Engineer: What surface does this nanobody cover, and what are the sequences?

Analyst: It covers a mostly helical patch, with charged and aromatic side chains, on a Rha family transcriptional regulator from Alcaligenaceae. Every structure and binding outcome here is computed, not measured.

Engineer: The target sequence is MHDSKLIDALGGTVEVAELCELTTGAVSQWRINGIPKGWKRFFRSHRPDVYQAWEGSMLPSQTMGPPAAGRNHA

The starting nanobody, numbered sequentially along its chain, is EVKLVESGGGLVQPGGSLRLSCAASGSIQSLLYMGWYRQTPGKQRDLVADIFRQKITFYGDSVKGRFTISRDNTKNTVYLQMNSLKPEDTAVYYCYGIDADGGEYWGQGTQVTVSS

Here is the predicted structure of the unmutated complex.
């Protein structure tokens, strides 16, 4: 799950596949199985701002948690 | 048995040169990405230079113009020519590689010391 968000932050399955010179099928499997450790190191070294933002927060997703507790009742 | 083996480290005076070599041994798949990291005590490993297939993809800002990474036709041997060495280049230098499956390989490290 978290690794799928890193793929999205890097530009999506097709963009990551082109960056790594791999198939889109291989990158799609990473969304299920996790990004291999060596490729994570590659992204950390070559896209450090994207990687650090993903690692330090969950911001790259356009989905926000439902934080509605305070206004609706309390 | 699969491993990366570094050579060429040592003690050198400021302004000097060293050439590091790294070769894969054993039954290793072709490495797509090879490169060099360095580490000083108490700090994280820093990427120094790398090469993807036959294309140079990175030099650290502090080594640009002084260090040259190269790779031979075997694809599993990488070199680092280090010129105009400075005391701040003192570190353990690690060879690093990634195969197509994302398996990572590290060498055991070679010490480079730049000191008068």
């Amino acid at each position: 799950m978290h690794d799928s968000k890193l793929i999205d932050a890097l530009g999506g399955t097709v963009e990551v596949a082109e960056l790594c010179e791999l198939t889109t099928g291989a990158v799609s499997q990473w969304r299920i199985n996790g990004i291999p450790k060596g490729w994570k190191r590659f992204f950390r070294s070559h896209r450090p701002d994207v990687y650090q933002a993903w690692e330090g927060s969950m911001l790259p997703s356009q989905t926000m948690g439902p934080p509605a507790a305070g206004r609706n009742h309390a | 048995e699969v491993k990366l083996v570094e050579s060429g480290g040592g003690l050198v005076q400021p302004g000097g040169s060293l050439r590091l070599s790294c070769a894969a041994s054993g039954s290793i798949q072709s490495l797509l990405y090879m490169g060099w990291y360095r580490q000083t005590p108490g700090k994280q490993r820093d990427l120094v230079a790398d090469i993807f297939r036959q294309k140079i993809t990175f030099y650290g800002d502090s080594v640009k113009g002084r260090f040259t990474i190269s790779r031979d036709n075997t694809k599993n041997t990488v070199y680092l020519q280090m010129n105009s060495l400075k005391p701040e280049d003192t570190a353990v230098y690690y060879c690093y590689g990634i195969d197509a499956d994302g398996g990572e390989y590290w060498g055991q490290g070679t010490q480079v010391t730049v000191s008068s």

What happens when the binder's Tyr33, in CDR1, goes to Leu?

Analyst: Tyr33 rests against the target's Phe42. With Leu, the modelled interface improves. The Phe42 contact survives, and the binder's Phe52 now also reaches the target's Cys20. A smaller hydrophobic side chain may let its neighbours settle closer. This variant becomes the parent sequence, the baseline for further mutations.

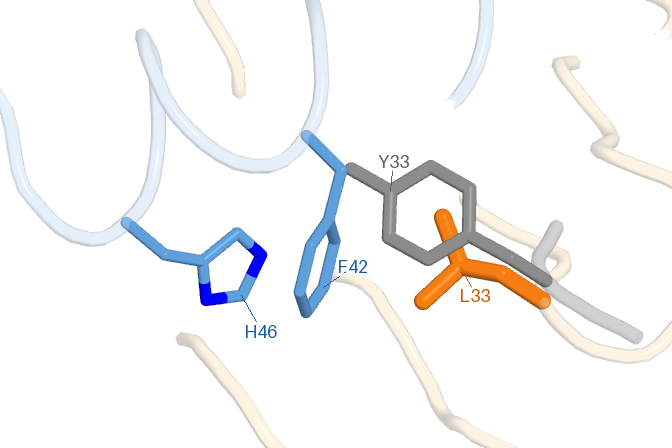
Tyr33 to Leu beside Phe42 and His46, with the old side chain gray, the new one orange and target residues blue. Only one of the repeated predictions is pictured each time, with dashes for its possible hydrogen bonds; some don't hold up in repeat predictions, and the text doesn't count them.

Engineer: What about Glu104 to Asp in CDR3?

Analyst: Glu104 lies against the target's Lys37 and Gly38 and forms a salt bridge with Arg41. The variant scores below the parent. Asp keeps the bridge and the Gly38 contact but loses Lys37, and the binder's Ala100 loses its backbone hydrogen bond to the target's Trp39. Reach seems to matter as well as charge.

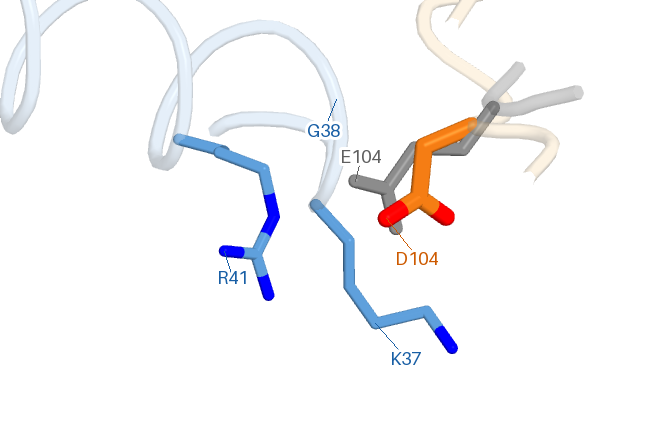
Glu104 to Asp, with the target's Lys37, Gly38 and Arg41.

Engineer: And the reverse exchange in CDR2, Asp50 to Glu?

Analyst: Asp50 hydrogen-bonds to the target's His46. Computed binding goes down, and no reliable pose emerges. The extra methylene may carry the carboxylate past its partner.

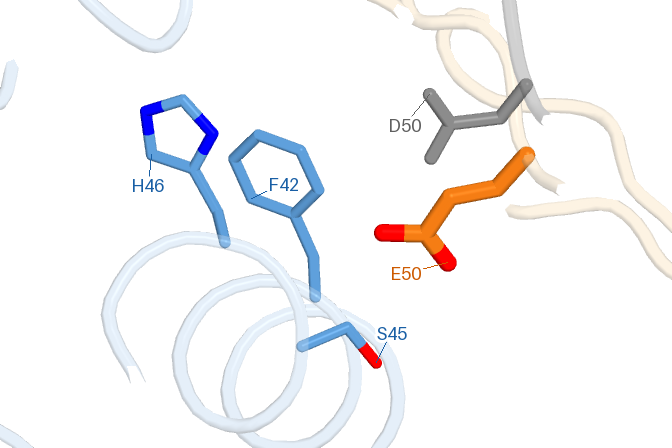
Asp50 to Glu near the target's Phe42, Ser45 and His46.

Engineer: How does Tyr96 to Asp fare?

Analyst: This CDR3 tyrosine lies against the target's Arg41. The variant is expected to be a weaker binder, and its placement is uncertain. An acid could pair with arginine, but Asp lacks the broad ring that probably supports that side chain.

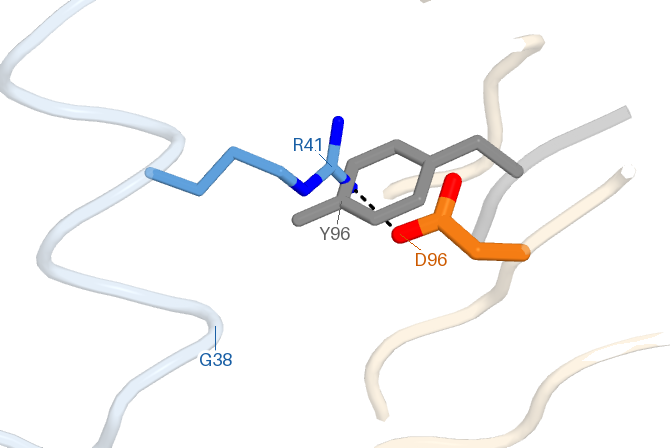
Tyr96 to Asp, with the target's Gly38 and Arg41.

Engineer: Suppose Tyr96 goes to Gln instead.

Analyst: That replaces the same ring on Arg41 with a neutral amide. The variant is predicted to bind far worse, again without a dependable pose. Since both an acid and an amide fall short, the aromatic surface is likely what counts.

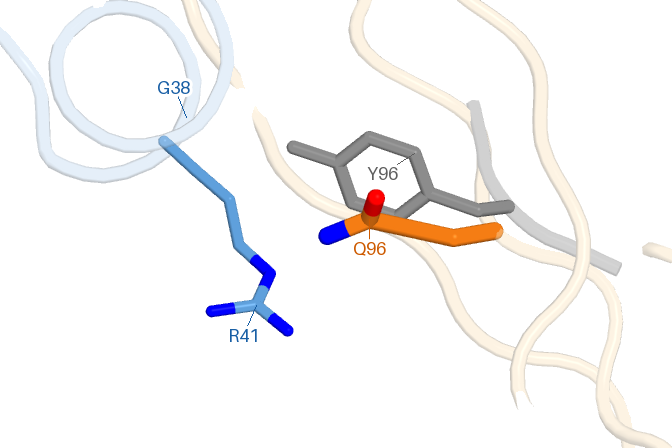
Tyr96 to Gln beside the target's Gly38 and Arg41.

Engineer: What does Gly102 to Ser do?

Analyst: Gly102, in CDR3, makes a backbone-to-backbone hydrogen bond with the target's Gly38. The modelled interface deteriorates, and the binder's position is unresolved. Such a close approach may need glycine's small size or backbone freedom.

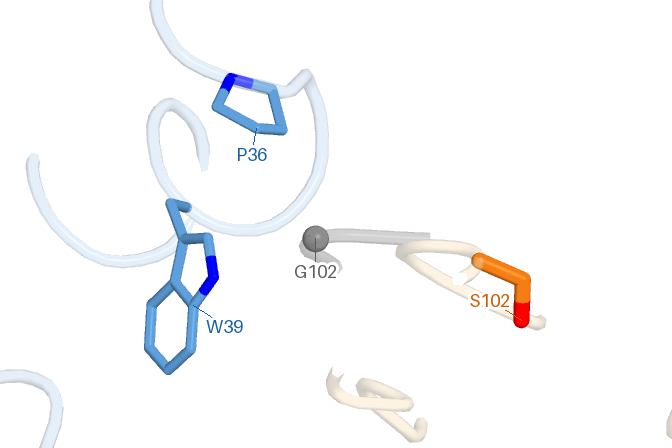
Gly102 to Ser, overlaid on the parent's pose, near the target's Pro36 and Trp39.

Engineer: Back in CDR1, what about Leu33 to Phe?

Analyst: Leu33 contacts the target's Phe42. With Phe, computed binding goes down sharply, and there is no trustworthy pose. Bulk alone is an incomplete explanation, because the original tyrosine fits here. The contacts don't reveal why Phe fares so poorly.

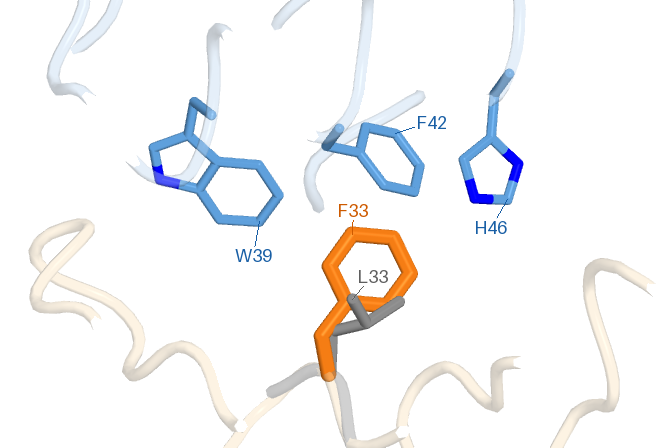
Leu33 to Phe, overlaid on the parent's pose, with the target's Trp39, Phe42 and His46.

Engineer: And Asp99 to Asn?

Analyst: Asp99, in CDR3, only grazes the target's Trp39. The variant scores about level with the parent, which stays in place. Asn makes the same glancing contact, so the charge appears to contribute little.

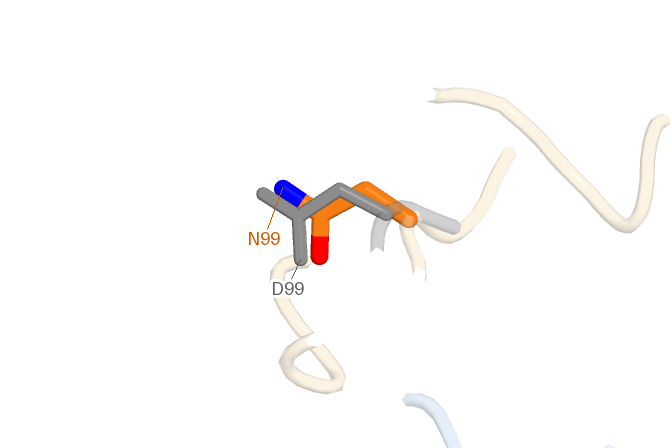
Asp99 to Asn, with no target residue near enough to be drawn.

Engineer: What if Ala100 to Asp comes together with Gly102 to Ser?

Analyst: Both CDR3 residues hydrogen-bond through their backbones, Ala100 to the target's Trp39 and Gly102 to Gly38. This variant is predicted to bind worse and cannot be placed reliably. Ser102 already scores below the parent alone, so Asp100 offers no rescue, but its own effect is unknown.

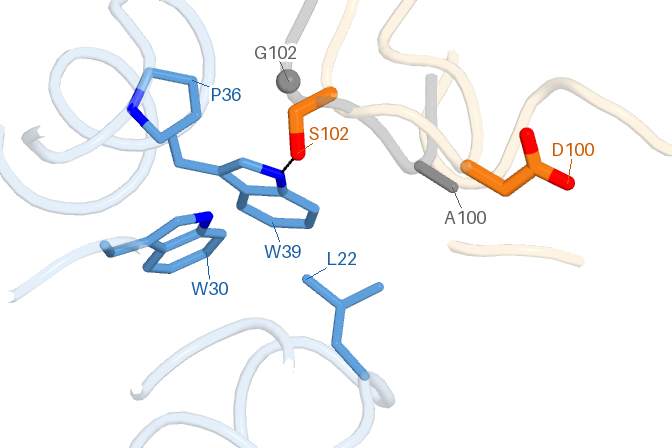
Gly102 to Ser and Ala100 to Asp, with the target's Leu22, Trp30, Pro36 and Trp39.

Engineer: How about Ile98 to Tyr?

Analyst: Ile98 sits in CDR3 against the target's Gly38 and Trp39. The result is expected to be a much weaker binder, with no settled pose. A long, rigid ring probably cannot fit so close to the helix.

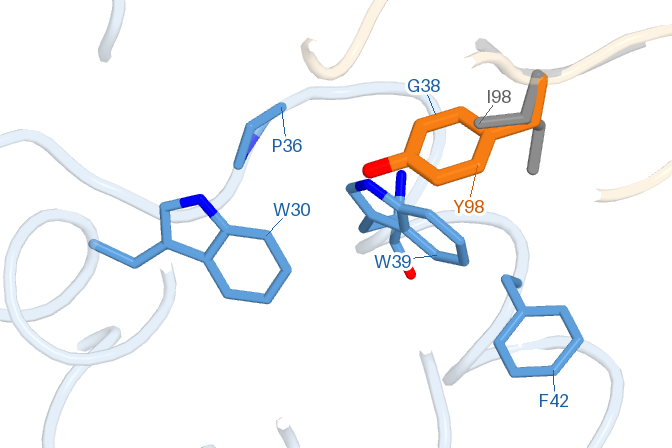
Ile98 to Tyr, overlaid on the parent's pose, among the target's Trp30, Pro36, Gly38, Trp39 and Phe42.

Engineer: What comes of pairing Phe52 to Val with Tyr96 to Glu?

Analyst: Phe52, in CDR2, covers the target's Cys20, Glu21 and Trp39, while Tyr96 meets Arg41. The pair scores below the parent, and its pose is doubtful. Losing both rings plausibly costs packing, though this variant cannot apportion the loss.

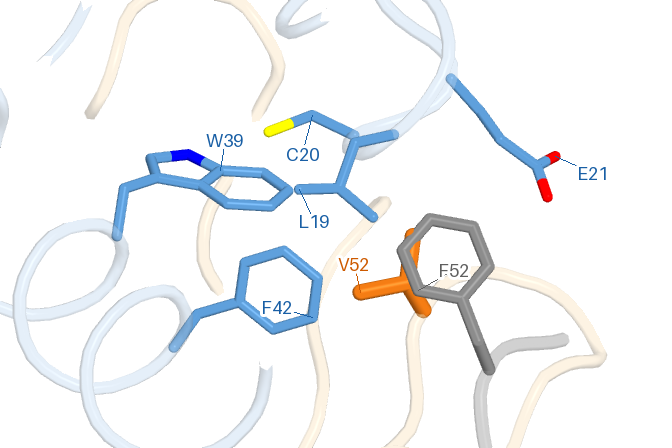
Phe52 to Val, with the target's Leu19, Cys20, Glu21, Trp39 and Phe42.

Engineer: And Leu32 to Arg with Ile56 to Arg?

Analyst: Leu32, in CDR1, touches the target's Trp39, and Ile56, in CDR2, has no consistent target contact. The modelled interface improves greatly, and this becomes the parent sequence. Arg32 keeps Trp39 and extends to Leu22. Arg56 forms a salt bridge with Glu21 and hydrogen-bonds to the backbone of Leu19.

Elsewhere, the binder's Leu47 meets Ser45, its Gln54 meets Glu21, and its Tyr96 hydrogen-bonds to the Gly38 backbone. Its Arg53 gives up a bridge to Glu21, and Ala100 loses its bond to Trp39. Long, positive side chains plausibly suit this acidic edge with its accessible backbone, but neither mutation can be credited alone.

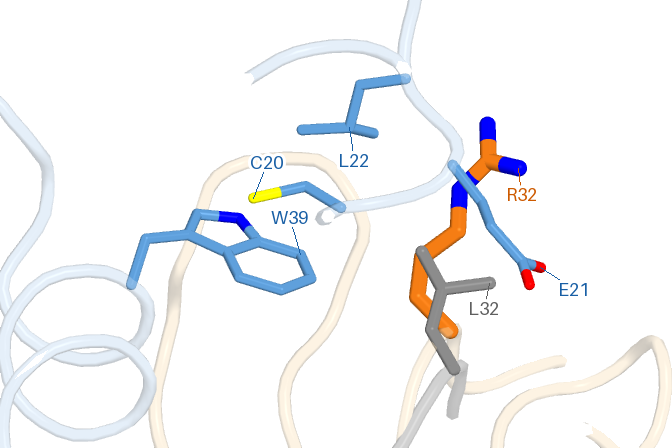
Leu32 to Arg beside the target's Cys20, Glu21, Leu22 and Trp39.

Engineer: On that parent, what does Gly102 to Tyr do?

Analyst: Gly102 still has its backbone bond to the target's Gly38. Computed binding goes down. Tyr reaches the target's Leu22, Trp30 and Pro36, but that bond disappears. Together with the serine result, this suggests that close backbone contact is worth more here than an added side chain.

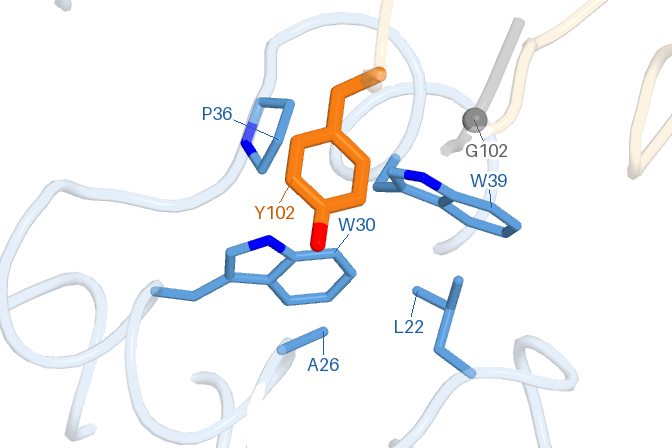
Gly102 to Tyr, with the target's Leu22, Ala26, Trp30, Pro36 and Trp39.

Engineer: What about Phe58 to Val?

Analyst: Phe58, in CDR2, leans on the target's His46. This variant scores far below the parent. Val still touches His46, but the binder's Tyr96 loses its packing on Arg41. The ring may brace the binder's orientation in a way that a short side chain cannot.

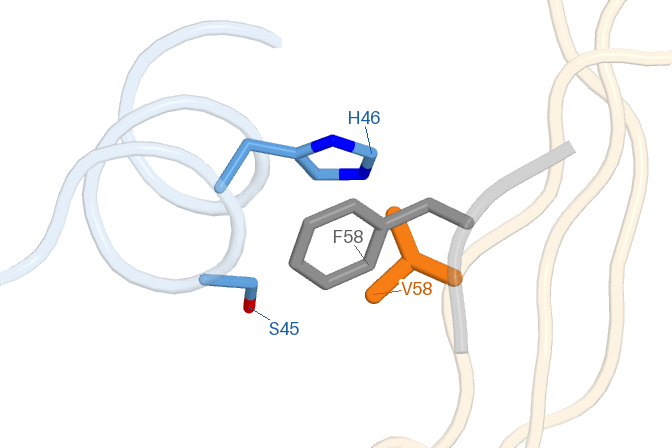
Phe58 to Val near the target's Ser45 and His46.

Engineer: And Phe52 to Val by itself?

Analyst: In this parent, Phe52 spans the target's Cys20, Glu21, Trp39 and Phe42. The variant is predicted to bind worse. Val retains Glu21 and Phe42 but loses Cys20 and Trp39. The binder's Asp50 gains packing on His46, yet Arg56 loses its bonds to Leu19 and Glu21. The ring likely both fills this space and helps position the arginine.

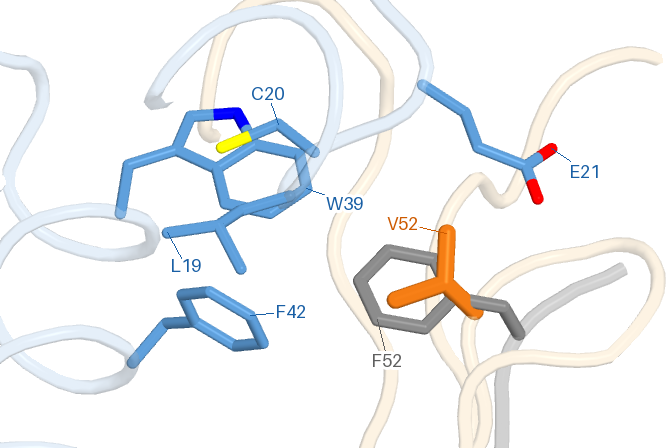
Phe52 to Val among the target's Leu19, Cys20, Glu21, Trp39 and Phe42.

Engineer: How does Ile98 to Leu compare?

Analyst: Ile98 still rests on the target's Gly38 and Trp39. With Leu, computed binding goes up, and the mutation is kept. Leu holds the same partners, while the backbones of the binder's Asp99 and Ala100 now hydrogen-bond to Trp39. Tyr96 loses its bond to Gly38, and Glu104 its packing on Lys37. Moving the branch point, without tyrosine's bulk, may let CDR3 seat better.

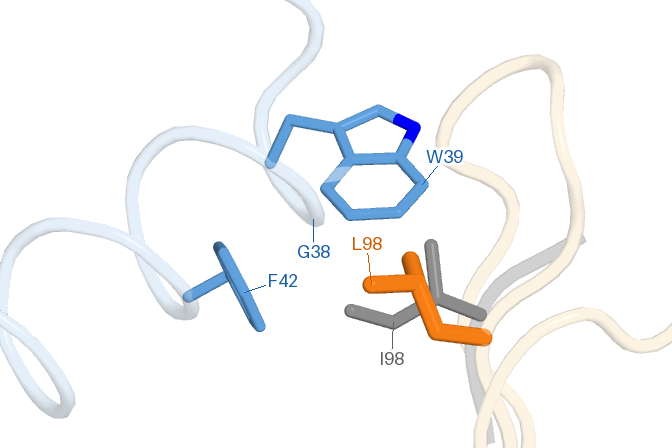
Ile98 to Leu, with the target's Gly38, Trp39 and Phe42.

Engineer: Which design comes out best overall?

Analyst: That one, carrying Leu32 to Arg, Tyr33 to Leu, Ile56 to Arg and Ile98 to Leu. It is predicted to bind far better than the start, with a confidently modelled interface. Its sequence is EVKLVESGGGLVQPGGSLRLSCAASGSIQSLRLMGWYRQTPGKQRDLVADIFRQKRTFYGDSVKGRFTISRDNTKNTVYLQMNSLKPEDTAVYYCYGLDADGGEYWGQGTQVTVSS

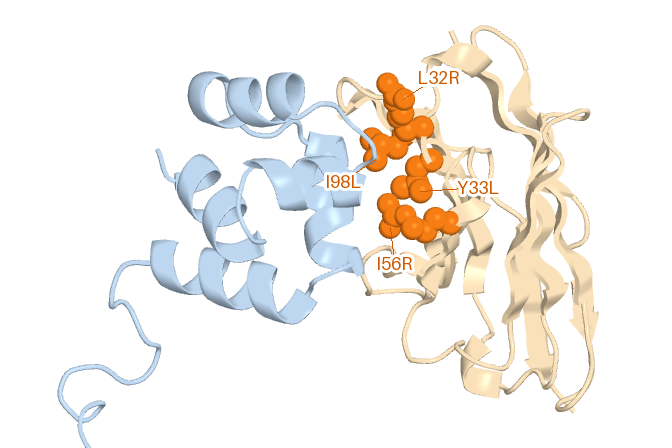
The final complex, with the target pale blue, the binder pale orange and side chains that differ from the start as orange spheres.

Engineer: So what does this target want from a binder?

Analyst: The predictions favor leucine at binder position 33 against the target's Phe42, and at 98 against Gly38 and Trp39. They favor aromatic rings at 52 by Cys20 and Glu21, at 58 on His46, and at 96 on Arg41. The framework's Tyr37 and Trp106 also flank Arg41, though neither is varied.

Arginines at 32 and 56, supported only as a pair, engage the stretch from Leu19 to Leu22. Acid length matters, with Asp preferred at 50 for His46 and Glu at 104 for Arg41. Glycine at 102 preserves the backbone bond to Gly38, while 99 accepts Asp or Asn.

The predictions argue against trading those rings for small or polar residues, swapping the acid lengths, adding a side chain at 102, or placing Phe at 33 or Tyr at 98.